Client: The target is an RNA 2',3'-cyclic phosphodiesterase from unclassified candidate division Zixibacteria.

Target sequence: MENIRTFIAVDIPQEIKMELDKLIIELRSYAPDIRWVRAANLHLTLRFLGDIPRNSISDLAAELSTNLAGFREFPIALSGVGAFPNLKRARIIWIGGGEGCERMAELAHIVEKSCIKLGFGEADKPFSCHLTIGRVKFPKGHEKLVSQIESMAFDSPLFEVGEVVIFKSELLPAGPRYTRLETVRL

Starting minibinder: MSPAARRAYEKLLRRLEEIERRYPGQDYSEYKQLIDDFYKIAPQLSSEDLDDFINDLEEDLEELERRQ

Structure prediction before any mutation:
């Protein structure tokens, strides 16, 4: 009967979260009014499910385990800072996928197939290998931030993707809290 | 435009109207603009981003009411 807000993601190693947090701290100095993502909440979404029944989580984990059984861990890097819809009218600030993006797309495809088999339907947009770092509240006054993003480069070291996590998301006044519900090792 | 985005837009506007009715005499145009801006970009957002923006706006309205 209880529904929980659920997404399936790759969690980011602590050392990569620390590098991203340094970047976020720098960018925050140019735009403190943006909702910057806390380091603990940084992740690469494979599939957003929204509200699904709590009792479906074990079936989802089992299906993922089955379909990922032959999928080996792989290295990935993150590269570049961007914005949606674009830098001039930014609403979302993100870090792009670098080396390894093809394997992330393959992983996301298997996750999507597992979700479809369990009746959660298709994802509403094609997979994009990106990591959200901020959401813009007020769309004006970010010229300094845009200039900084245009002049900077970001490239993470390679890190291993060795698990897929089913997360619960709770909406709290201080921002979302993510709880790991199930982990599927590659 | 998804039906979920339209429902969220209408719910957010109704919530703002309730706040205006309870606490009249203040300028709420900034919040109206935030909700309208959300509605303009909603068709381009993924379902995850759409949900995050809706929750951000709900939090903004909660904070607005708390400050009254």
């Amino acid at each position: 009967m209880e529904n929980i807000r659920t997404f399936i993601a790759v969690d980011i190693p602590q050392e990569i979260k620390m590098e991203l947090d340094k970047l976020i701290i720098e960018l925050r100095s140019y735009a403190p009014d943006i909702r910057w993502v806390r380091a603990a909440n940084l992740h690469l979404t494979l599939r957003f499910l929204g509200d699904i029944p709590r009792n479906s989580i074990s079936d989802l984990a089992a299906e993922l385990s089955t379909n990922l059984a032959g999928f080996r861990e792989f290295p990935i890097a993150l590269s570049g800072v961007g914005a949606f819809p674009n830098l001039k009218r930014a609403r979302i600030i993100w870090i792009g996928g670098g080396e390894g993006c093809e394997r992330m797309a393959e992983l996301a495809h298997i996750v999507e197939k597992s979700c479809i088999k369990l009746g959660f339907g298709e994802a509403d947009k094609p997979f994009s290998c990106h990591l959200t770092i901020g959401r813009v509240k007020f769309p004006k006054g970010h010229e300094k931030l845009v200039s900084q993003i245009e002049s900077m480069a970001f490239d993470s070291p390679l890190f291993e993707v060795g698990e897929v996590v089913i997360f619960k998301s709770e909406l709290l006044p201080a921002g979302p809290r993510y709880t790991r519900l199930e982990t599927v090792r590659l | 435009m998804s039906p979920a985005a339209r429902r969220a837009y209408e719910k957010l506007l109704r919530r703002l109207e309730e706040i205006e009715r309870r606490y009249p005499g203040q300028d709420y145009s900034e919040y109206k603009q935030l909700i309208d801006d959300f509605y303009k970009i909603a068709p381009q957002l993924s379902s995850e981003d759409l949900d995050d923006f809706i929750n951000d706006l709900e939090e903004d309205l909660e904070e607005l009411e708390r400050r009254q």

Consultant: The structures and binding changes discussed here are all computed, and none has been tested experimentally.

Client: The first variant carries I41→W, D49→E, D52→E and F53→G. Binder I41 touches target R91, D49 touches I92, D52 forms salt bridges with R5 and R135, and F53 lies against R91, I92 and R135. What happens?

Consultant: Computed binding is essentially unchanged, so the parent sequence stays. W41 adds target P85, E49 only grazes the target, E52 loses both salt bridges, and G53 makes no lasting contact. Gains and losses may cancel.

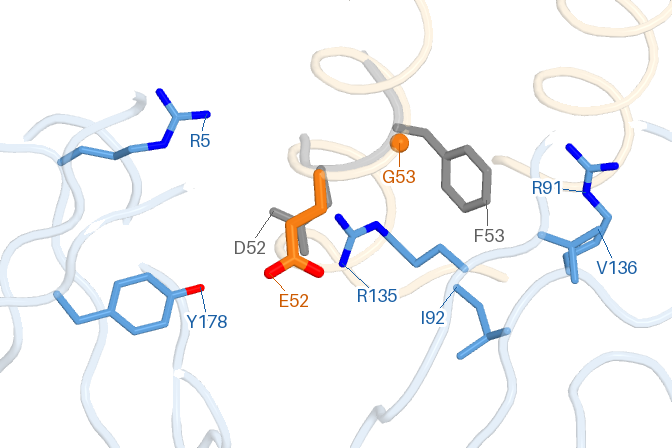
D52→E and F53→G near target R5, R91, I92 and R135, with old side chains gray, new ones orange and target residues blue. In every panel, a dashed line is a polar contact in that particular model; the description keeps to bonds found in a majority of the models.

Client: What about I41→Y, S47→D, E48→L and D60→E? I41 meets target R91, S47 hydrogen-bonds to D124, E48 to T45 while touching F48, and D60 pairs with R35 and K137.

Consultant: These swaps are predicted to weaken binding, and no reliable bound structure emerges. An aspartate facing target D124 could be repelled, but no swap is isolated.

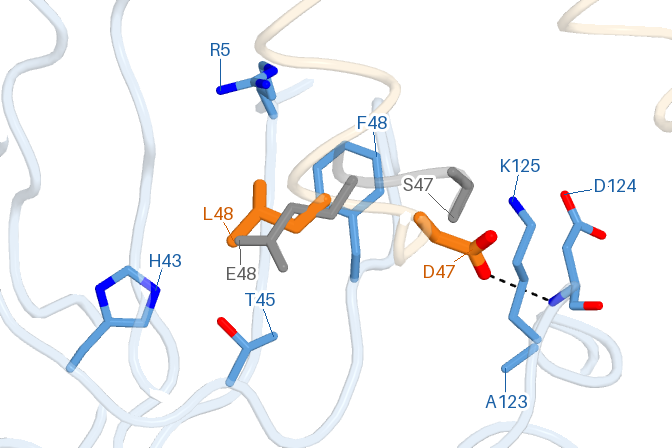
E48→L and S47→D near target T45, F48 and D124.

Client: And E30→M, E48→V, N55→F and E59→F? The old side chains touch target F138, T45 and F48, L171, and marginally P173, respectively.

Consultant: Computed binding goes down. The model cannot place this variant with confidence, so contacts offer no explanation.

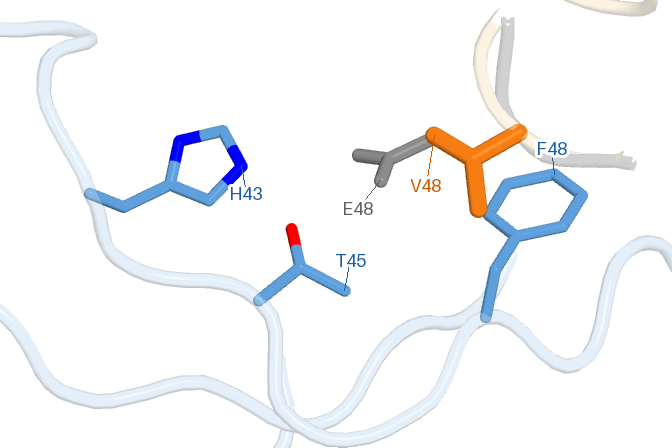
E48→V overlaid on the parent pose, near target H43, T45 and F48.

Client: Suppose we take I41→E, L45→F, D51→I and D60→Q. I41 rests on target R91 and L45 on F84, while D51 pairs with R5, and D60 with R35 and K137.

Consultant: Computed binding drops steeply, with no dependable pose. Removing two acids that face positive target side chains is a plausible cause.

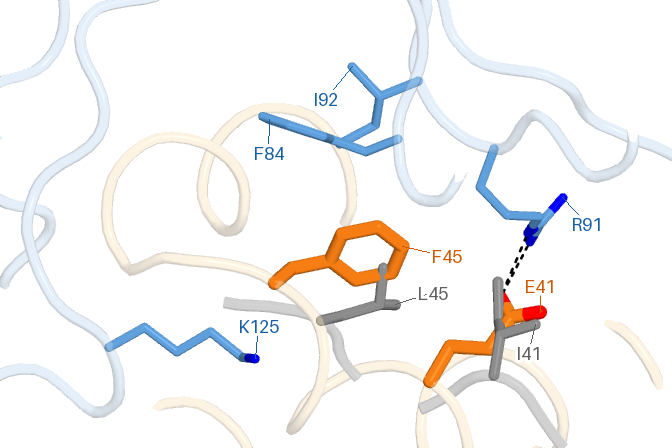
L45→F and I41→E near target F84, R91, I92 and K125.

Client: How do L45→E and N55→D fare? L45 contacts target F84, and N55 contacts L171.

Consultant: The pair is predicted to weaken binding greatly, and the pose is uncertain. Both swaps put charge beside nonpolar target side chains, where shedding water would be costly.

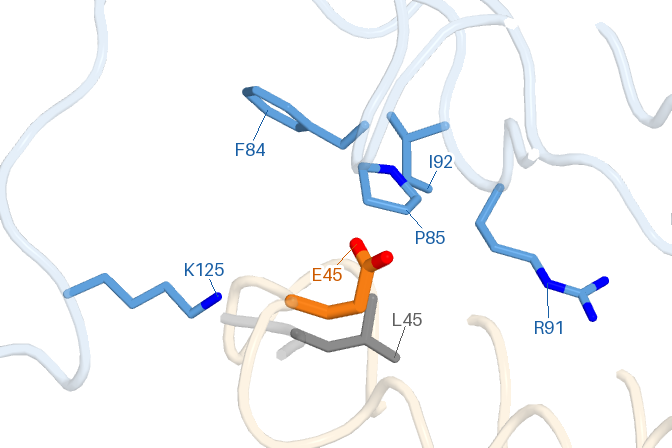
L45→E near target F84, P85 and I92.

Client: Next come L13→R and E48→M. L13, in the first helix, has no stable target contact. E48, in the third, hydrogen-bonds to target T45 and touches F48.

Consultant: Computed binding goes up sharply, and this becomes the parent sequence. M48 nestles among target F7, H43, T45, F48 and Y178, and binder D49 gains hydrogen bonds to H130 and T132. A flexible nonpolar side chain probably suits this aromatic pocket better than a charge. R13 stays off the interface, though its contribution is not separated.

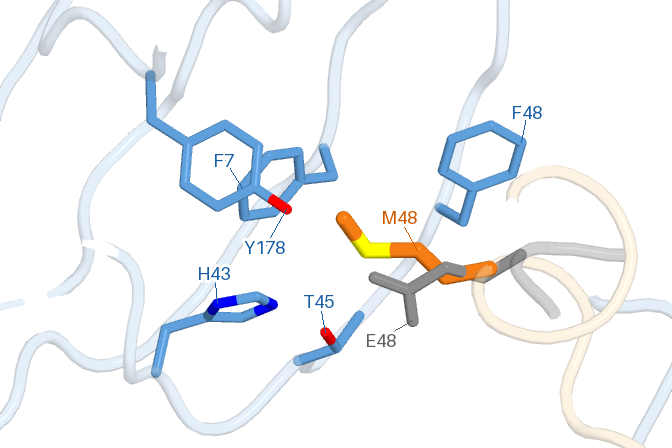
E48→M among target F7, H43, T45, F48 and Y178.

Client: What of Y31→D, L34→F and L45→A? In the second helix, Y31 brushes target K137 and L34 touches K137 and F138. The backbone of L45, in the following loop, now hydrogen-bonds to K125.

Consultant: Together they are predicted to strengthen binding, giving a new parent sequence. F34 spreads across target R91 and V136 through P139, D31 meets F138, and A45 touches F84 while keeping the backbone bond. Binder D37 also pairs with target R89. The ring's broader coverage may help, but the swaps share the credit.

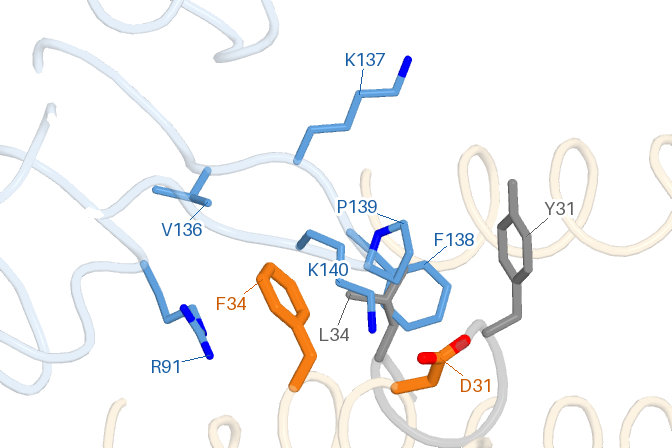
L34→F and Y31→D near target R91 and V136 through K140.

Client: Then I35→V and A45→W? I35 leans on target F138, and A45 sits against F84 with its backbone bound to K125.

Consultant: Computed binding falls a long way. V35 loses its contact. W45 reaches target F84 and R91, but binder Q33 and D37 lose packing on R89 and R91, suggesting that the bulky ring disturbs its surroundings.

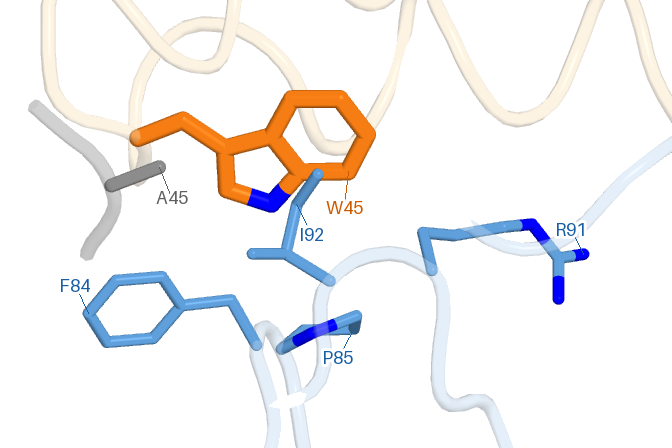
A45→W near target F84, P85, R91 and I92.

Client: Consider F34→Y, I35→Y, A45→S and N55→V. F34 covers target R91 and V136 through P139, I35 touches F138, A45 touches F84, and N55 touches L171.

Consultant: This set is predicted to weaken binding severely. The three added hydroxyls might lack partners, but without a trustworthy pose that is speculation.

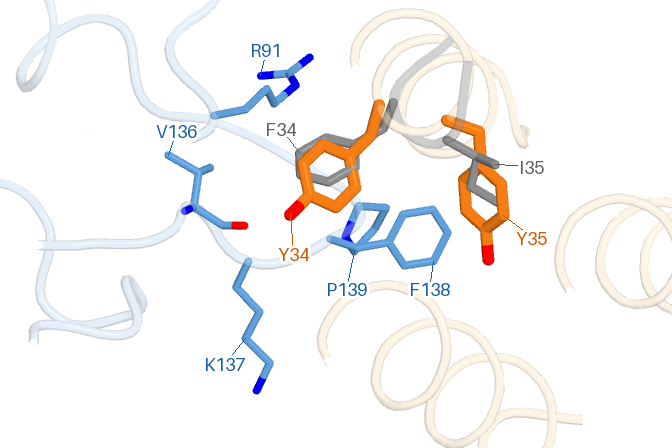
F34→Y and I35→Y overlaid on the parent pose, near target R91, K137 and F138.

Client: What if F34→A joins M48→V? F34 spans that same patch, and M48 occupies the pocket around target F7 and F48.

Consultant: Computed binding goes down heavily. A34 scarcely reaches target K137 and F138, while V48 keeps F7 and F48 but loses H43, T45 and Y178. Both side chains are probably too short for their sites.

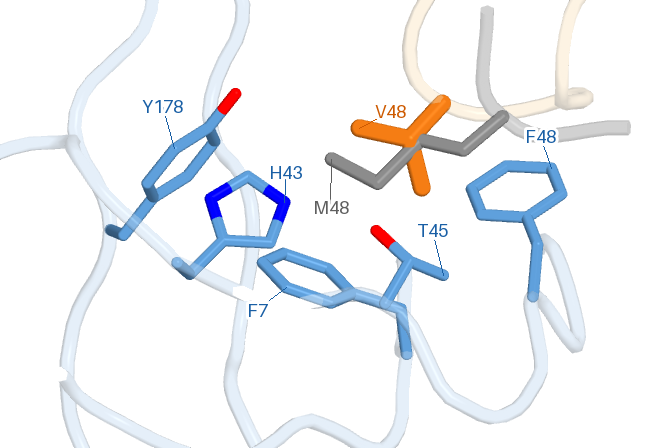
M48→V among target F7, H43, T45, F48 and Y178.

Client: How about D60→G and L61→I? D60 pairs with target R35, touches K137 and hydrogen-bonds to the backbone of F138. L61 also rests on F138.

Consultant: They are predicted to weaken binding substantially. Neither new residue holds a target contact. The lost polar bonds likely matter, and glycine may also loosen the helix.

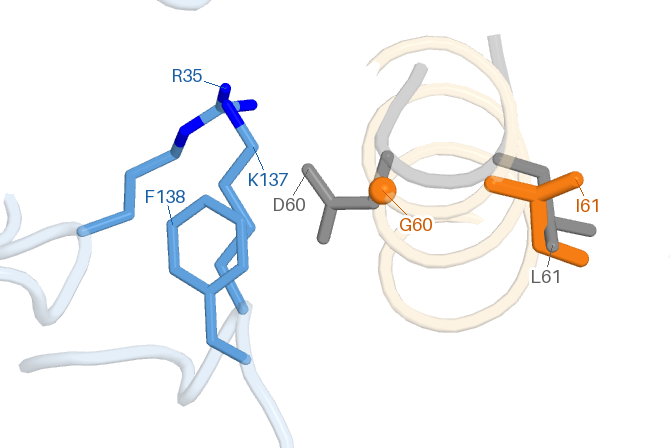
D60→G and L61→I near target R35, K137 and F138.

Client: And F34→N with E63→K? F34 lies across target R91 and the loop around F138, and E63 forms a salt bridge with K137.

Consultant: Down goes computed binding. N34 trades broad packing for a hydrogen bond to target R91, and K63 loses the salt bridge. Either change could be responsible.

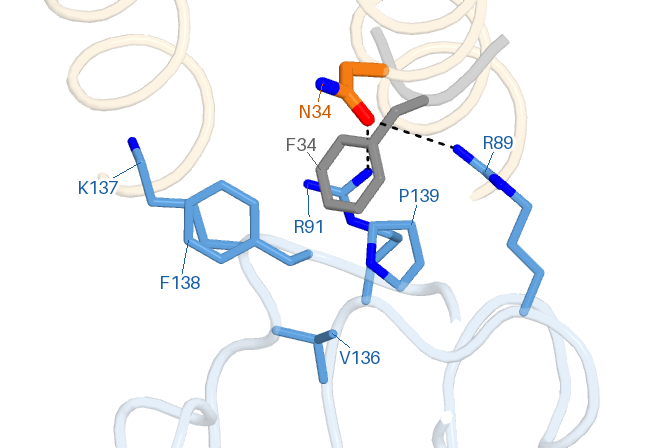
F34→N near target R91, V136, K137, F138 and P139.

Client: Another variant has I41→L, A42→P, P43→G and M48→L. In the loop, I41 touches target F84 and R91, A42 bonds through its backbone to K125, and P43 skims K125. M48 sits in the aromatic pocket.

Consultant: Computed binding goes up, so this is the new parent sequence. The binder shifts on the target: L41 now makes the backbone bond to K125, P42 and G43 make only glancing contact, and L48 touches F7 and F48. Binder D31 gains a salt bridge with R91, and A8 reaches D124. Moving the proline and adding glycine may reshape the loop favorably. L48 also appeared in an earlier losing variant, so its value is unclear.

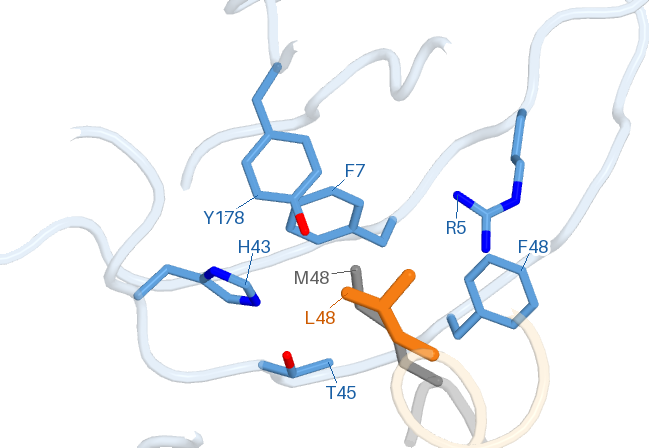
M48→L near target F7, H43, T45, F48 and Y178.

Client: What follows from A45→L, L48→Q and D52→N? A45 touches target F84, L48 touches F7 and F48, and D52 pairs with R5 and R135.

Consultant: A large fall in computed binding. L45 makes only faint contacts, Q48 hydrogen-bonds to target T45 but loses F7, and N52 hydrogen-bonds to R5 without either salt bridge. Q48 resembles the original glutamate, again suggesting that the pocket prefers nonpolar packing.

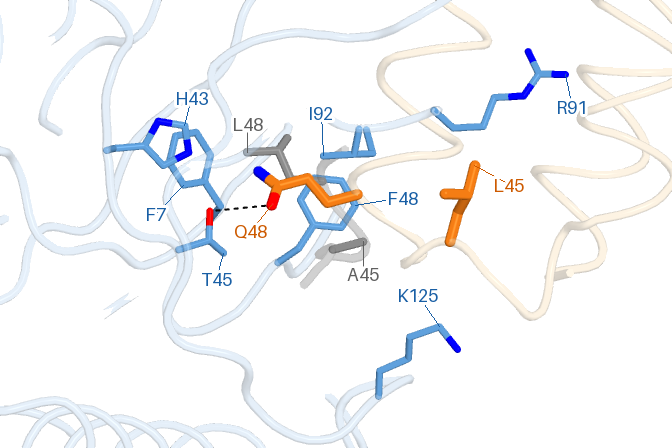
L48→Q and A45→L near target F7, T45, F48, R91 and K125.

Client: Take A8→L, L41→E and S46→F. A8 touches target D124, the L41 backbone bonds to K125, and S46 touches T45.

Consultant: The combination is predicted to weaken binding considerably. L8 and E41 keep those contacts, and F46 reaches target F84, I92, W94 and H130, while binder Y39 loses its hydrogen bond to D124. The contacts do not clearly explain so large a loss.

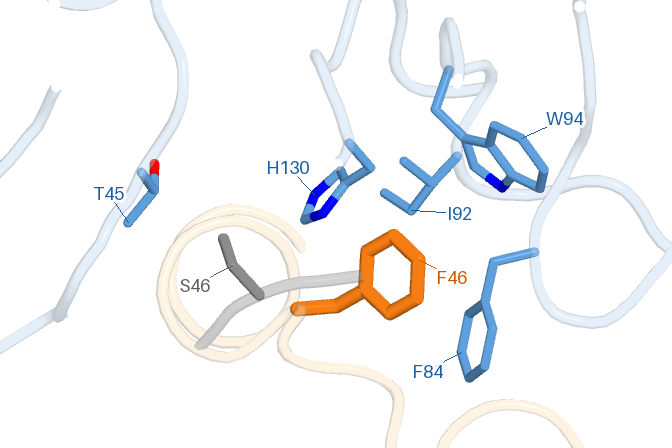
S46→F near target T45, F84, I92, W94 and H130.

Client: And F38→I with D52→E? F38 lies on target F84 and K125, with a backbone bond to K125. D52 bridges R5 and R135.

Consultant: Computed binding goes down. I38 loses its contacts, and binder F34 slips off target F84 and I92. E52 keeps R135 and adds P176 and Y178, but loses R5. Since E52 also appeared in the neutral first variant, the missing ring is the likelier cause, though unproven.

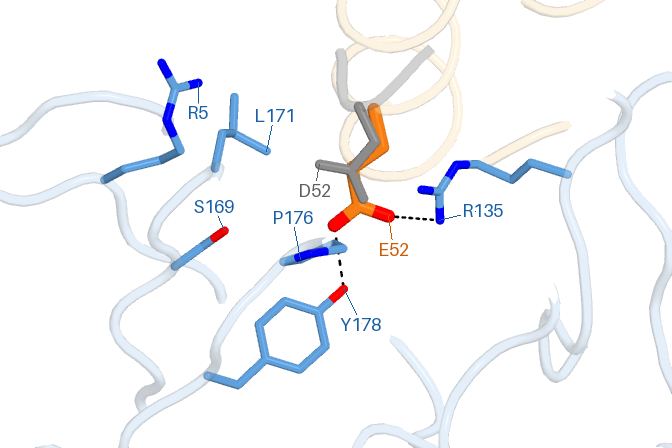
D52→E near target R5, R135, P176 and Y178.

Client: Which design comes out best, and what does this target want?

Consultant: The best carries L13→R, Y31→D, L34→F, I41→L, A42→P, P43→G, L45→A and E48→L. Its modelled interface is confident, and its computed binding is far above the starting design's.

Final sequence: MSPAARRAYEKLRRRLEEIERRYPGQDYSEDKQFIDDFYKLPGQASSLDLDDFINDLEEDLEELERRQ

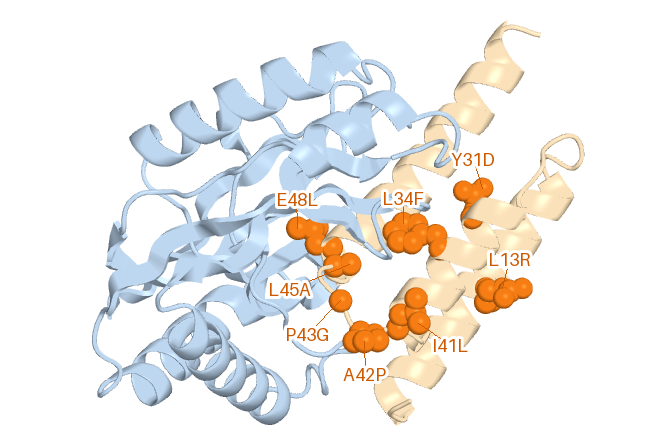
The final complex, with the target pale blue, the binder pale orange and side chains that differ from the start as orange spheres.

The predictions favor methionine or leucine at binder position 48, against target F7 and F48, and phenylalanines at 34 and 38, around target F84, R91, I92 and K125. They favor a small residue at 45 and a loop whose backbone can bond to target K125.

Around that packing, they favor binder acids facing target bases: D31 with R91, D37 with R89, D51 and D52 with R5, D52 and D56 with R135, and D56 and D60 with R35. Binder D49 adds hydrogen bonds to target H130 and T132.

They disfavor valine or polar side chains at 48, losing either phenylalanine, bulk at 45 or 46, and neutralizing the third helix's interface acids. Because every variant combines swaps, these position-by-position preferences remain inferences.